# An antibody Fv against a Bradyrhizobium PilZ domain

The starting design is an antibody Fv set against a PilZ domain-containing protein from Bradyrhizobium. Every structure and binding effect here is computed, not measured.

Target: MVILPDRRKSARNPSLDDALIRFDDLSLCCVVRDITEDGAALWADQHSELPDRFTLIIPPSKTCLCSVVWRKGGWVGVKFVTE

Starting design: VH: QVQLQQSGAELVRPGTSVKVSCKASGYDVTRRDIEWIKQRPGQGLEWIGVIFFALGKANYNEKFRVKATLTADKSSSTAYMQLSSLTSDDSAVYFCARWGFDYWGQGTLVTVSA VL: DIVMTQAAPSVPVTPGESVSISCRSSKSFSLSKDKTQLFWFLQRPGQSPQVLIYRVSNRHSGVPDRFSGSGSGTAFTLRISRVEAEDVGVYYCMQGGLFPLTFGSGTRLEIK

The two are predicted to dock like this:
């Protein structure tokens, strides 16, 4: 009998990116998980302060315009919006 | 009251390095990042990059990625910019400003001369 | 990179006149009008830049109400009514939405 490994633990790498969210005159820390070309899931301690639209900053050079598509606890799902 | 205090003017030789400091006070440095801006004499403003105290990480304008290194010391609320391999093109006033750009440092003149 | 274009390098003005300074971006840097990170700065001779307007149309605290900002999409305007001698300097627009942050080349306001 073969027991499959827990894919959530082995598939998720927190080093994907520590990041920041900018809106108005503030920056808030977040962690980016499950990033694709189209979107990401973000963990933010201060998720209640987040508007529906903001800029995601991923060091050392990446910025993305984001629109929130779902919220669940400290998780926020976003889609990346291209002009 | 919010203040950004920069280190003093520098006169340095080509090929050397210089480190400019920007000490922030009067606000939570983890919620307002420090931006660095270059202005050559009689010229406009160029964004060099930003240091995030909350992460201890930086984002760079690619033009400055090799030239500049941005760091922060959270315990002293001080941001630093090191410029390496200096040439006469690096002679400029360098400003720090916090995100929102409502407060700027006074500027640090760097003069590179043979 | 987003190019910020200020077509006029200088604008001469008589005190008491009103002037407009234009700024155009090469593409959009915001998802919505109220989140558009468009800034206007004044730099007086020998000084650090100072913010006048943030997010297109919001006056920074202490900025006289004769300064106003407007625009949307990729076209933005700073209007200065009843220009005073203290308004002399270089005006820069800047987009703060996407990295690298980029400034316009500046518009010098001169009293004639």
């Amino acid at each position: 009998m073969v027991i499959l490994p827990d894919r959530r633990k082995s598939a998720r790498n927190p080093s994907l990116d520590d990041a920041l969210i900018r809106f108005d005159d503030l920056s808030l820390c977040c962690v980016v998980r499950d990033i694709t070309e189209d979107g990401a899931a973000l963990w933010a301690d201060q998720h209640s302060e987040l508007p529906d639209r903001f800029t995601l900053i991923i060091p050392p050079s990446k910025t993305c315009l984001c629109s929130v598509v779902w919220r669940k606890g400290g998780w926020v799902g976003v889609k990346f919006v291209t002009e | 009251q919010v203040q950004l205090q920069q280190s003093g003017a520098e006169l340095v030789r080509p090929g050397t390095s210089v480190k400019v400091s920007c000490k922030a006070s009067g606000y939570d440095v983890t919620r307002r990042d420090i931006e660095w801006i270059k202005q050559r004499p009689g010229q406009g403003l160029e964004w060099i990059g930003v240091i995030f105290f909350a992460l201890g990480k930086a984002n760079y304008n690619e033009k400055f990625r090799v030239k500049a290194t941005l760091t922060a010391d959270k315990s002293s609320s001080t941001a630093y910019m090191q410029l390496s391999s200096l040439t006469s093109d690096d002679s400029a006033v360098y400003f720090c400003a916090r995100w929102g750009f409502d407060y700027w440092g006074q500027g640090t003149l760097v003069t590179v001369s043979a | 990179d987003i190019v910020m274009t200020q077509a006029a390098p200088s604008v001469p003005v008589t005190p008491g006149e009103s002037v407009s300074i234009s700024c155009r971006s090469s593409k959009s840097f915001s998802l919505s009008k109220d989140k558009t990170q468009l800034f206007w700065f004044l730099q007086r001779p020998g000084q650090s830049p100072q913010v006048l307007i943030y997010r297109v149309s919001n006056r920074h605290s202490g900025v006289p109400d004769r300064f106003s900002g407007s625009g949307s999409g990729t076209a933005f305007t700073l209007r200065i009514s009843r220009v005073e001698a203290e308004d002399v300097g270089v005006y820069y627009c800047m987009q703060g939405g996407l990295f690298p942050l980029t400034f316009g080349s500046g518009t010098r306001l001169e009293i004639k």

H: and L: mark heavy- and light-chain residues, numbered sequentially along each chain; bare names belong to the target. The heavy chain lies across D18 to S27 and reaches P59 and P60. The light chain meets D24, R53, T55 and the strand around T63. Each candidate is compared with the parent, the best design so far.

## Around L20, D25 and R53

Q: Before I order H:V50→Y/H:L55→M, does it hurt binding?

A: Yes, predicted binding suffers badly. In CDR-H2, H:V50 only grazes R22, whereas tyrosine lies against L20 and I57. Methionine keeps leucine's contacts with D18, A19 and L20 and adds C29. Neighbouring H:F52 trades I57 and P59 for S27 and C29, which suggests crowding.

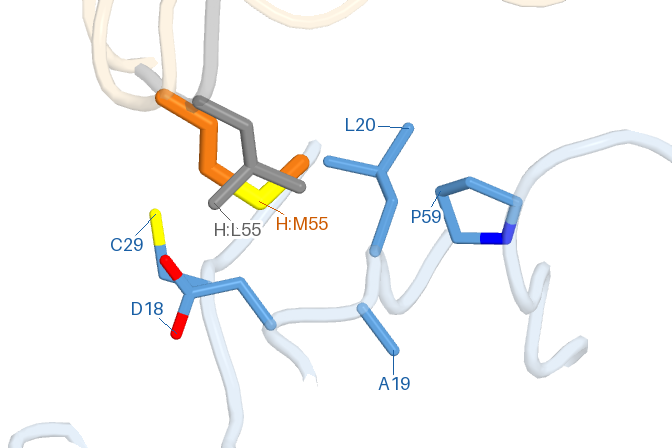
H:L55→M beside D18, A19, L20 and C29, with the old side chain gray, the new one orange and target residues blue. Dashes in these pictures mark polar contacts in a single prediction; the text follows the consensus of the predictions, so the two can differ.

Q: Give me a call on H:R32→H/L:L31→H: keep, cut or indifferent?

A: Cut; modelled binding worsens. H:H32 still hydrogen-bonds to the D25 backbone but lacks arginine's salt bridge, a plausible cost since histidine is mostly uncharged. L:H31 stays against R53, L65 and V81, while its hydrogen bond moves from R53 to the C66 backbone.

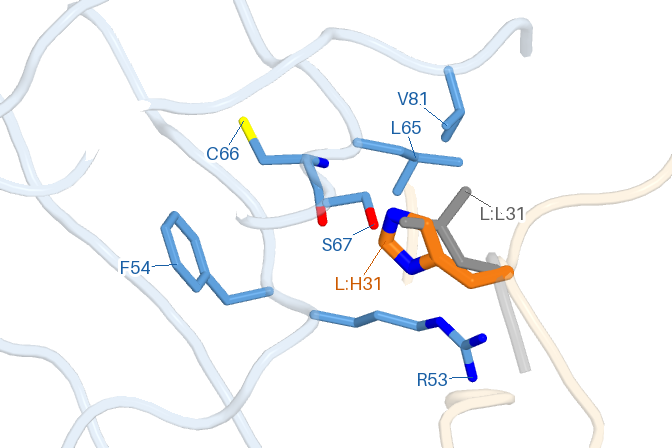
L:L31→H with R53, L65, C66 and V81.

## CDR-L3 and the stretch from I57 to L65

Q: Does binding rise after L:G97→L/L:F99→H?

A: Yes, it is predicted to rise, and this candidate becomes the parent. Leucine keeps the backbone hydrogen bond to T55 and adds a nonpolar side chain against L65. Histidine preserves phenylalanine's contacts with I57 and T63, and H:N59 gains a hydrogen bond to the S61 backbone. Covering L65 may help, though neither change is tested alone.

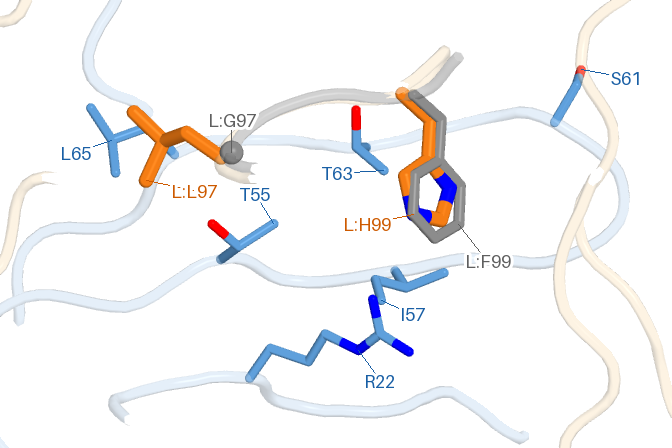
L:G97→L/L:F99→H with T55, I57, T63 and L65.

Q: Is binding worse or better with H:N59→S/L:L98→S?

A: Worse, by prediction. H:S59 hydrogen-bonds to the P60 backbone but gives up asparagine's contacts with I57 and S61. L:L98 rests on T63 and C64, whereas serine hardly reaches T63. Both replacements are probably too short to cover this surface.

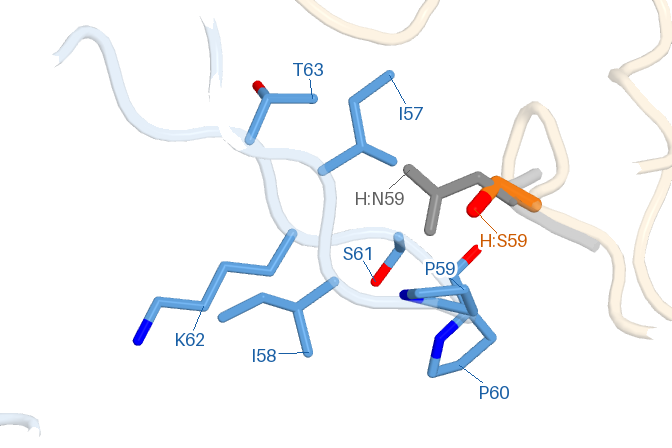
H:N59→S with I57, P60 and S61.

## The D24–D25 loop and its surroundings

Q: Does L:K27→M/L:Q37→L compromise binding relative to the parent?

A: Yes, the computed loss is large. Methionine touches E83 just as lysine does. L:Q37, however, hydrogen-bonds to the D24 backbone, which a leucine side chain cannot do, and L:R55 also loses touch with D24. That makes L:Q37→L the likelier cause.

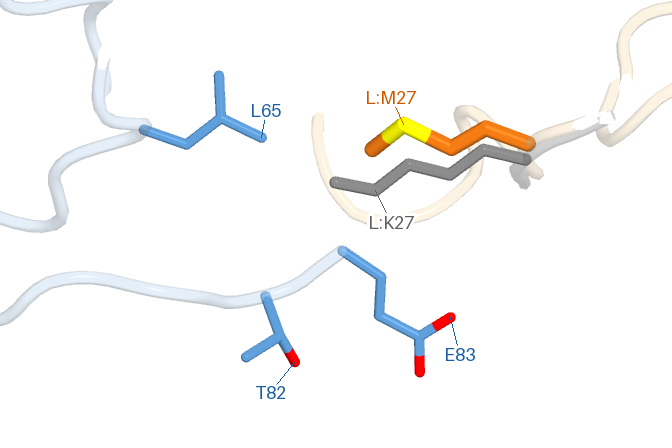
L:K27→M with L65, T82 and E83.

Q: What would you anticipate from H:N59→D/L:R55→W?

A: A steep predicted decline. H:D59 keeps the S61 backbone hydrogen bond and the P60 contact but leaves I57. Tryptophan lies against D24 as arginine does, without a complementary charge. Poorer electrostatics may be responsible, even though L:K35 now pairs with D24.

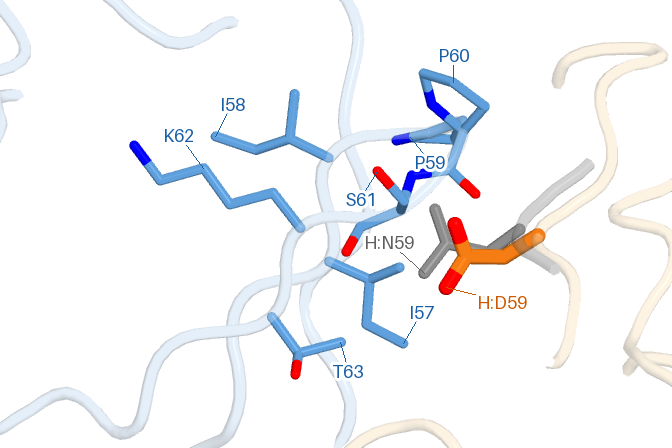
H:N59→D with I57, P60 and S61.

Q: Before H:F52→Y/H:W99→F goes on the order sheet, does it hurt binding?

A: Yes, modelled binding suffers greatly. H:Y52 holds L20 and I57 but loses P59. In CDR-H3, phenylalanine still meets R22 and D25, yet loses L26 and tryptophan's hydrogen bond to the D24 backbone. The smaller ring, with no NH to donate, may fit this loop less well.

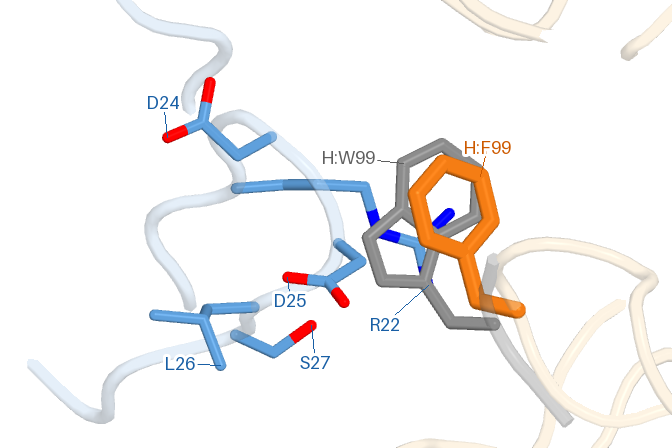
H:W99→F with R22, D24, D25 and L26.

Q: Keep, cut or indifferent on H:G100→P/L:K35→D?

A: Indifferent; predicted binding is about flat, so the parent stays. Proline touches D25, where glycine has no lasting contact. L:D35 gives up lysine's contact with P51 and puts a negative charge near D24, while H:R31 loses its bonds to S27 and E49. Gains and losses may cancel.

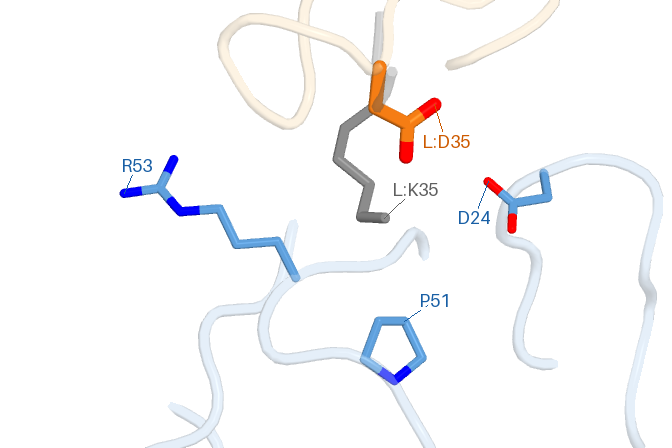
L:K35→D with D24, P51 and R53.

## From R22 and L20 across to L65

Q: Determine whether binding rises after H:E35→K/L:L97→T.

A: No, it is predicted to fall sharply, and the modelled complex has no reliable arrangement. In the parent, H:E35 forms a salt bridge with R22, and L:L97 meets T55 and L65. Lysine would face R22 with a like charge and threonine would offer L65 less nonpolar surface, but both explanations are inferences.

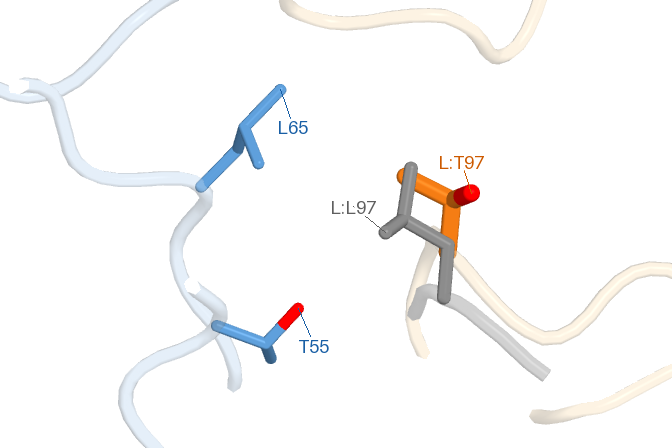
L:L97→T laid onto the parent's pose, with T55 and L65.

Q: Is binding worse or better with H:F52→I/L:L31→I?

A: Better in the prediction, and this becomes the parent. H:I52 keeps L20 but releases I57 and P59; L:I31 keeps R53 but releases L65. Nearby, L:S30 gains a backbone hydrogen bond to R53 and L:K35 a salt bridge with D24, while H:R31 and H:D33 lose salt bridges. The compact isoleucines may let the loops settle differently, but contacts alone do not explain the gain.

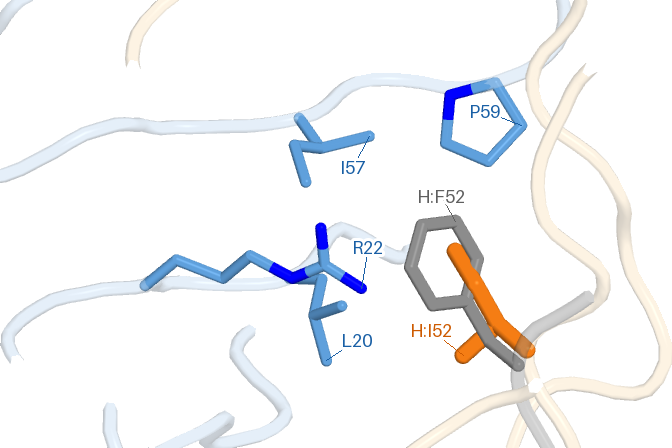
H:F52→I with L20, I57 and P59.

Q: Does L:S28→Y/L:L98→I compromise binding against this parent?

A: Yes, computed binding weakens. Neither serine nor tyrosine at L:28 holds a lasting contact. L:L98 lies along T63, C64 and L65, which isoleucine merely brushes. Branching closer to the backbone seems to suit this strand poorly.

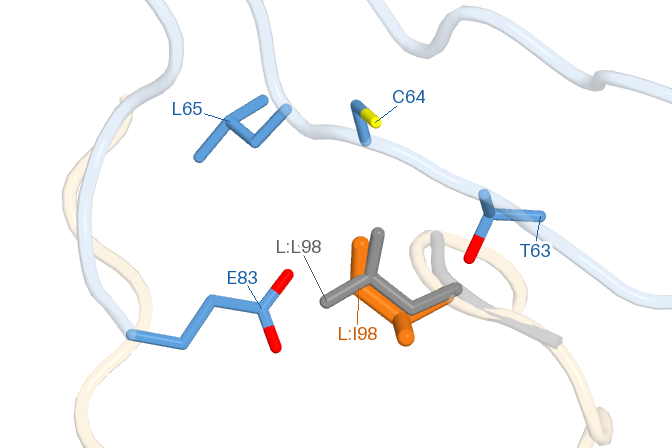
L:L98→I with T63, C64 and L65.

Q: If you tried H:D33→T/L:R55→H, what would you expect?

A: A large predicted decline. H:T33 gains a hydrogen bond to R22, which the parent's aspartate only skims. L:H55 still touches D24 but loses arginine's salt bridge. As with tryptophan there, removing positive charge beside D24 is a plausible cause, though losing the acid near R22 could contribute.

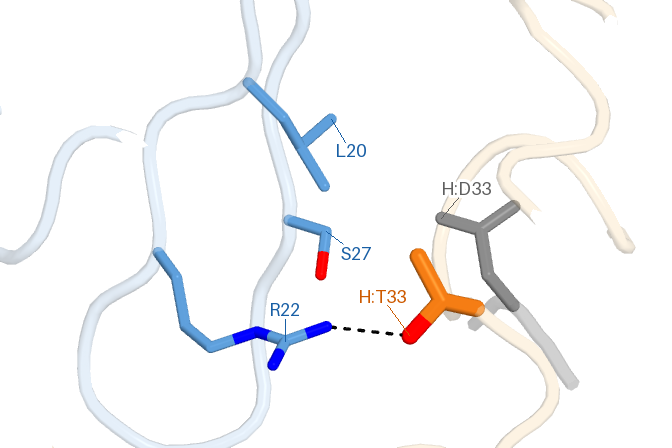
H:D33→T with L20, R22 and S27.

## CDR-H1, CDR-H2 and CDR-L1

Q: Before I order H:K57→R/L:I31→D, will binding be hurt?

A: Yes, it is expected to suffer. H:R57 keeps P59 but loses lysine's salt bridge with D18, despite carrying the same charge. Aspartate at L:31 makes no lasting contact, and the L:S30 hydrogen bond to R53 disappears. Isoleucine's nonpolar contact appears to suit R53 better than an opposite charge here.

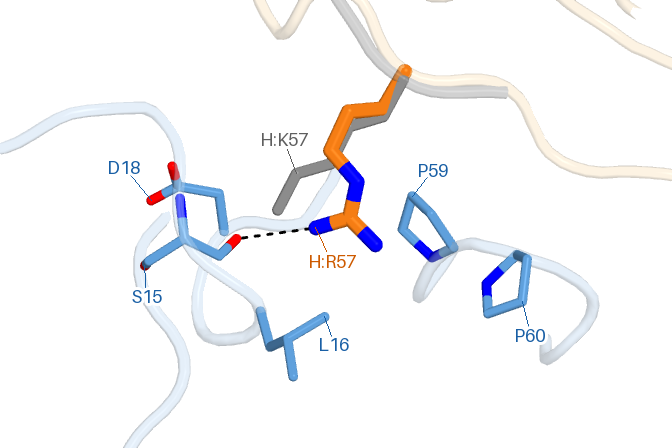
H:K57→R with D18, P59 and P60.

Q: What is your call on H:E35→S/H:N59→M: keep, cut or indifferent?

A: Cut; predicted binding is far worse, with no dependable placement on the target. Serine cannot replace the salt bridge to R22, nor methionine the side-chain hydrogen bond to S61. Both candidates that remove the H:35 acid lose a defined pose, which points to that charge without isolating it.

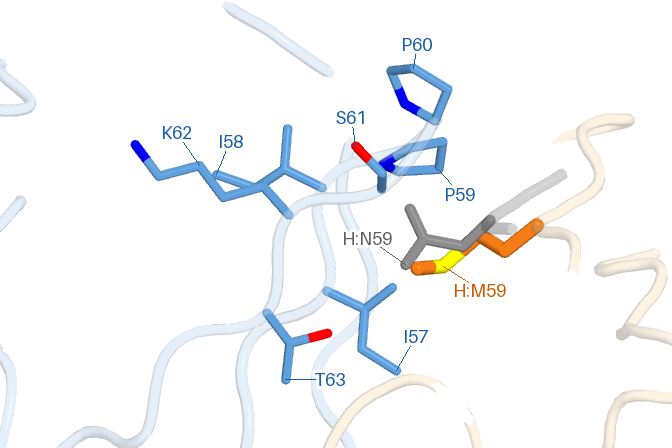
H:N59→M with I57, P60 and S61.

Q: Does binding rise after L:K35→I/L:L97→G?

A: No, modelled binding falls a long way. L:I35 abandons P51 and the D24 salt bridge and only grazes R53. Returning to glycine leaves T55 and L65 scarcely contacted. Since an earlier parent tolerates losing L:K35 in another pairing, the missing leucine may matter more, although that parent's lysine has no salt bridge to lose.

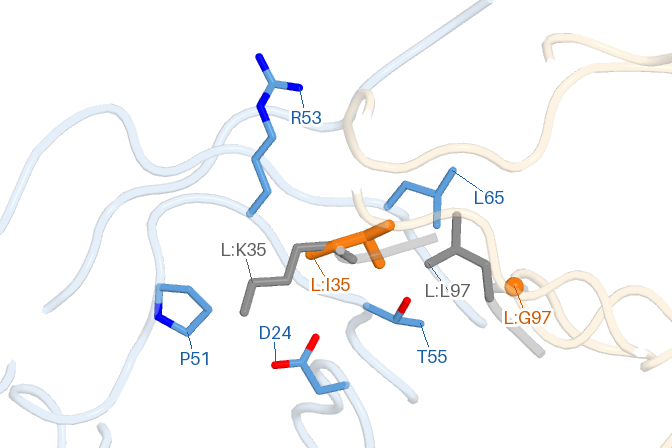
L:K35→I/L:L97→G with D24, P51, R53, T55 and L65.

Q: Is binding worse or better with H:L55→I/L:S28→V?

A: Worse, as computed. H:L55 spans D18, A19 and C29, while isoleucine retains only D18. L:V28, like serine, holds no contact, but the nearby L:S30 bond to R53 is lost. Leucine's shape probably fits the A19–C29 patch better.

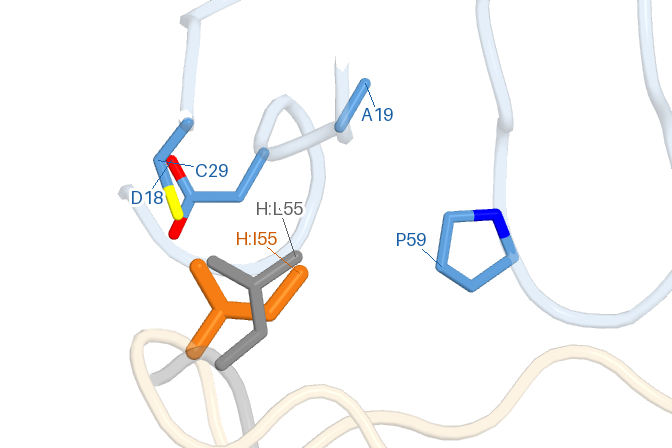
H:L55→I with D18, A19 and C29.

Q: Does H:R32→T/H:E35→D compromise binding relative to the parent?

A: Yes, predicted binding drops. H:D35 preserves the R22 salt bridge, and H:D33 adds another. Threonine at H:32 loses all of arginine's hold on D25. That echoes the histidine result and suggests D25 is best met by a long, positive side chain.

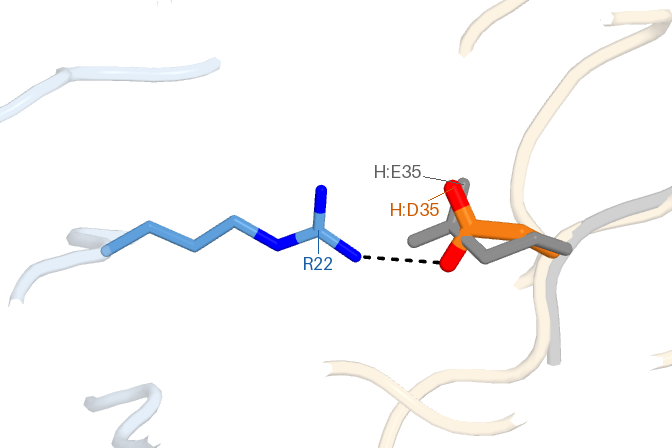
H:E35→D with R22.

## What this target wants

The best design carries L:G97→L/L:F99→H and H:F52→I/L:L31→I, and is predicted to bind far better than the start, with a confidently modelled interface.

Final design: VH: QVQLQQSGAELVRPGTSVKVSCKASGYDVTRRDIEWIKQRPGQGLEWIGVIIFALGKANYNEKFRVKATLTADKSSSTAYMQLSSLTSDDSAVYFCARWGFDYWGQGTLVTVSA VL: DIVMTQAAPSVPVTPGESVSISCRSSKSFSISKDKTQLFWFLQRPGQSPQVLIYRVSNRHSGVPDRFSGSGSGTAFTLRISRVEAEDVGVYYCMQGLLHPLTFGSGTRLEIK

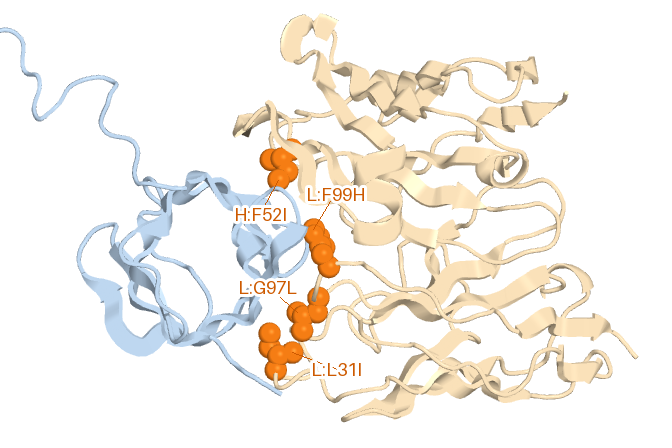
The final complex, target pale blue and binder pale orange, with side chains that differ from the start as orange spheres.

Every candidate pairs two changes, so preferences at single positions are inferred. The predictions favor complementary charges: an acid at H:35 for R22, arginine at H:32 for D25 and at L:55 for D24, and lysine at H:57 for D18. L:K35 also pairs with D24 but looks more negotiable. They favor H:W99 against R22 and D25, and the amides L:Q37 and H:N59 bonding to the backbones of D24 and S61.

On the nonpolar patches, they favor leucine at H:55 for A19 and C29 and at L:97 and L:98 along T63 to L65. Isoleucine suits H:52 against L20 and L:31 against R53, and L:H99 keeps the backbone bond to T63.

The predictions argue against removing the H:35 acid, replacing those arginines or amides, shrinking or reshaping those leucines, and adding bulk around H:50. More contacts alone do not make a better design: the isoleucines touch fewer residues than the side chains they replace, yet predicted binding improves.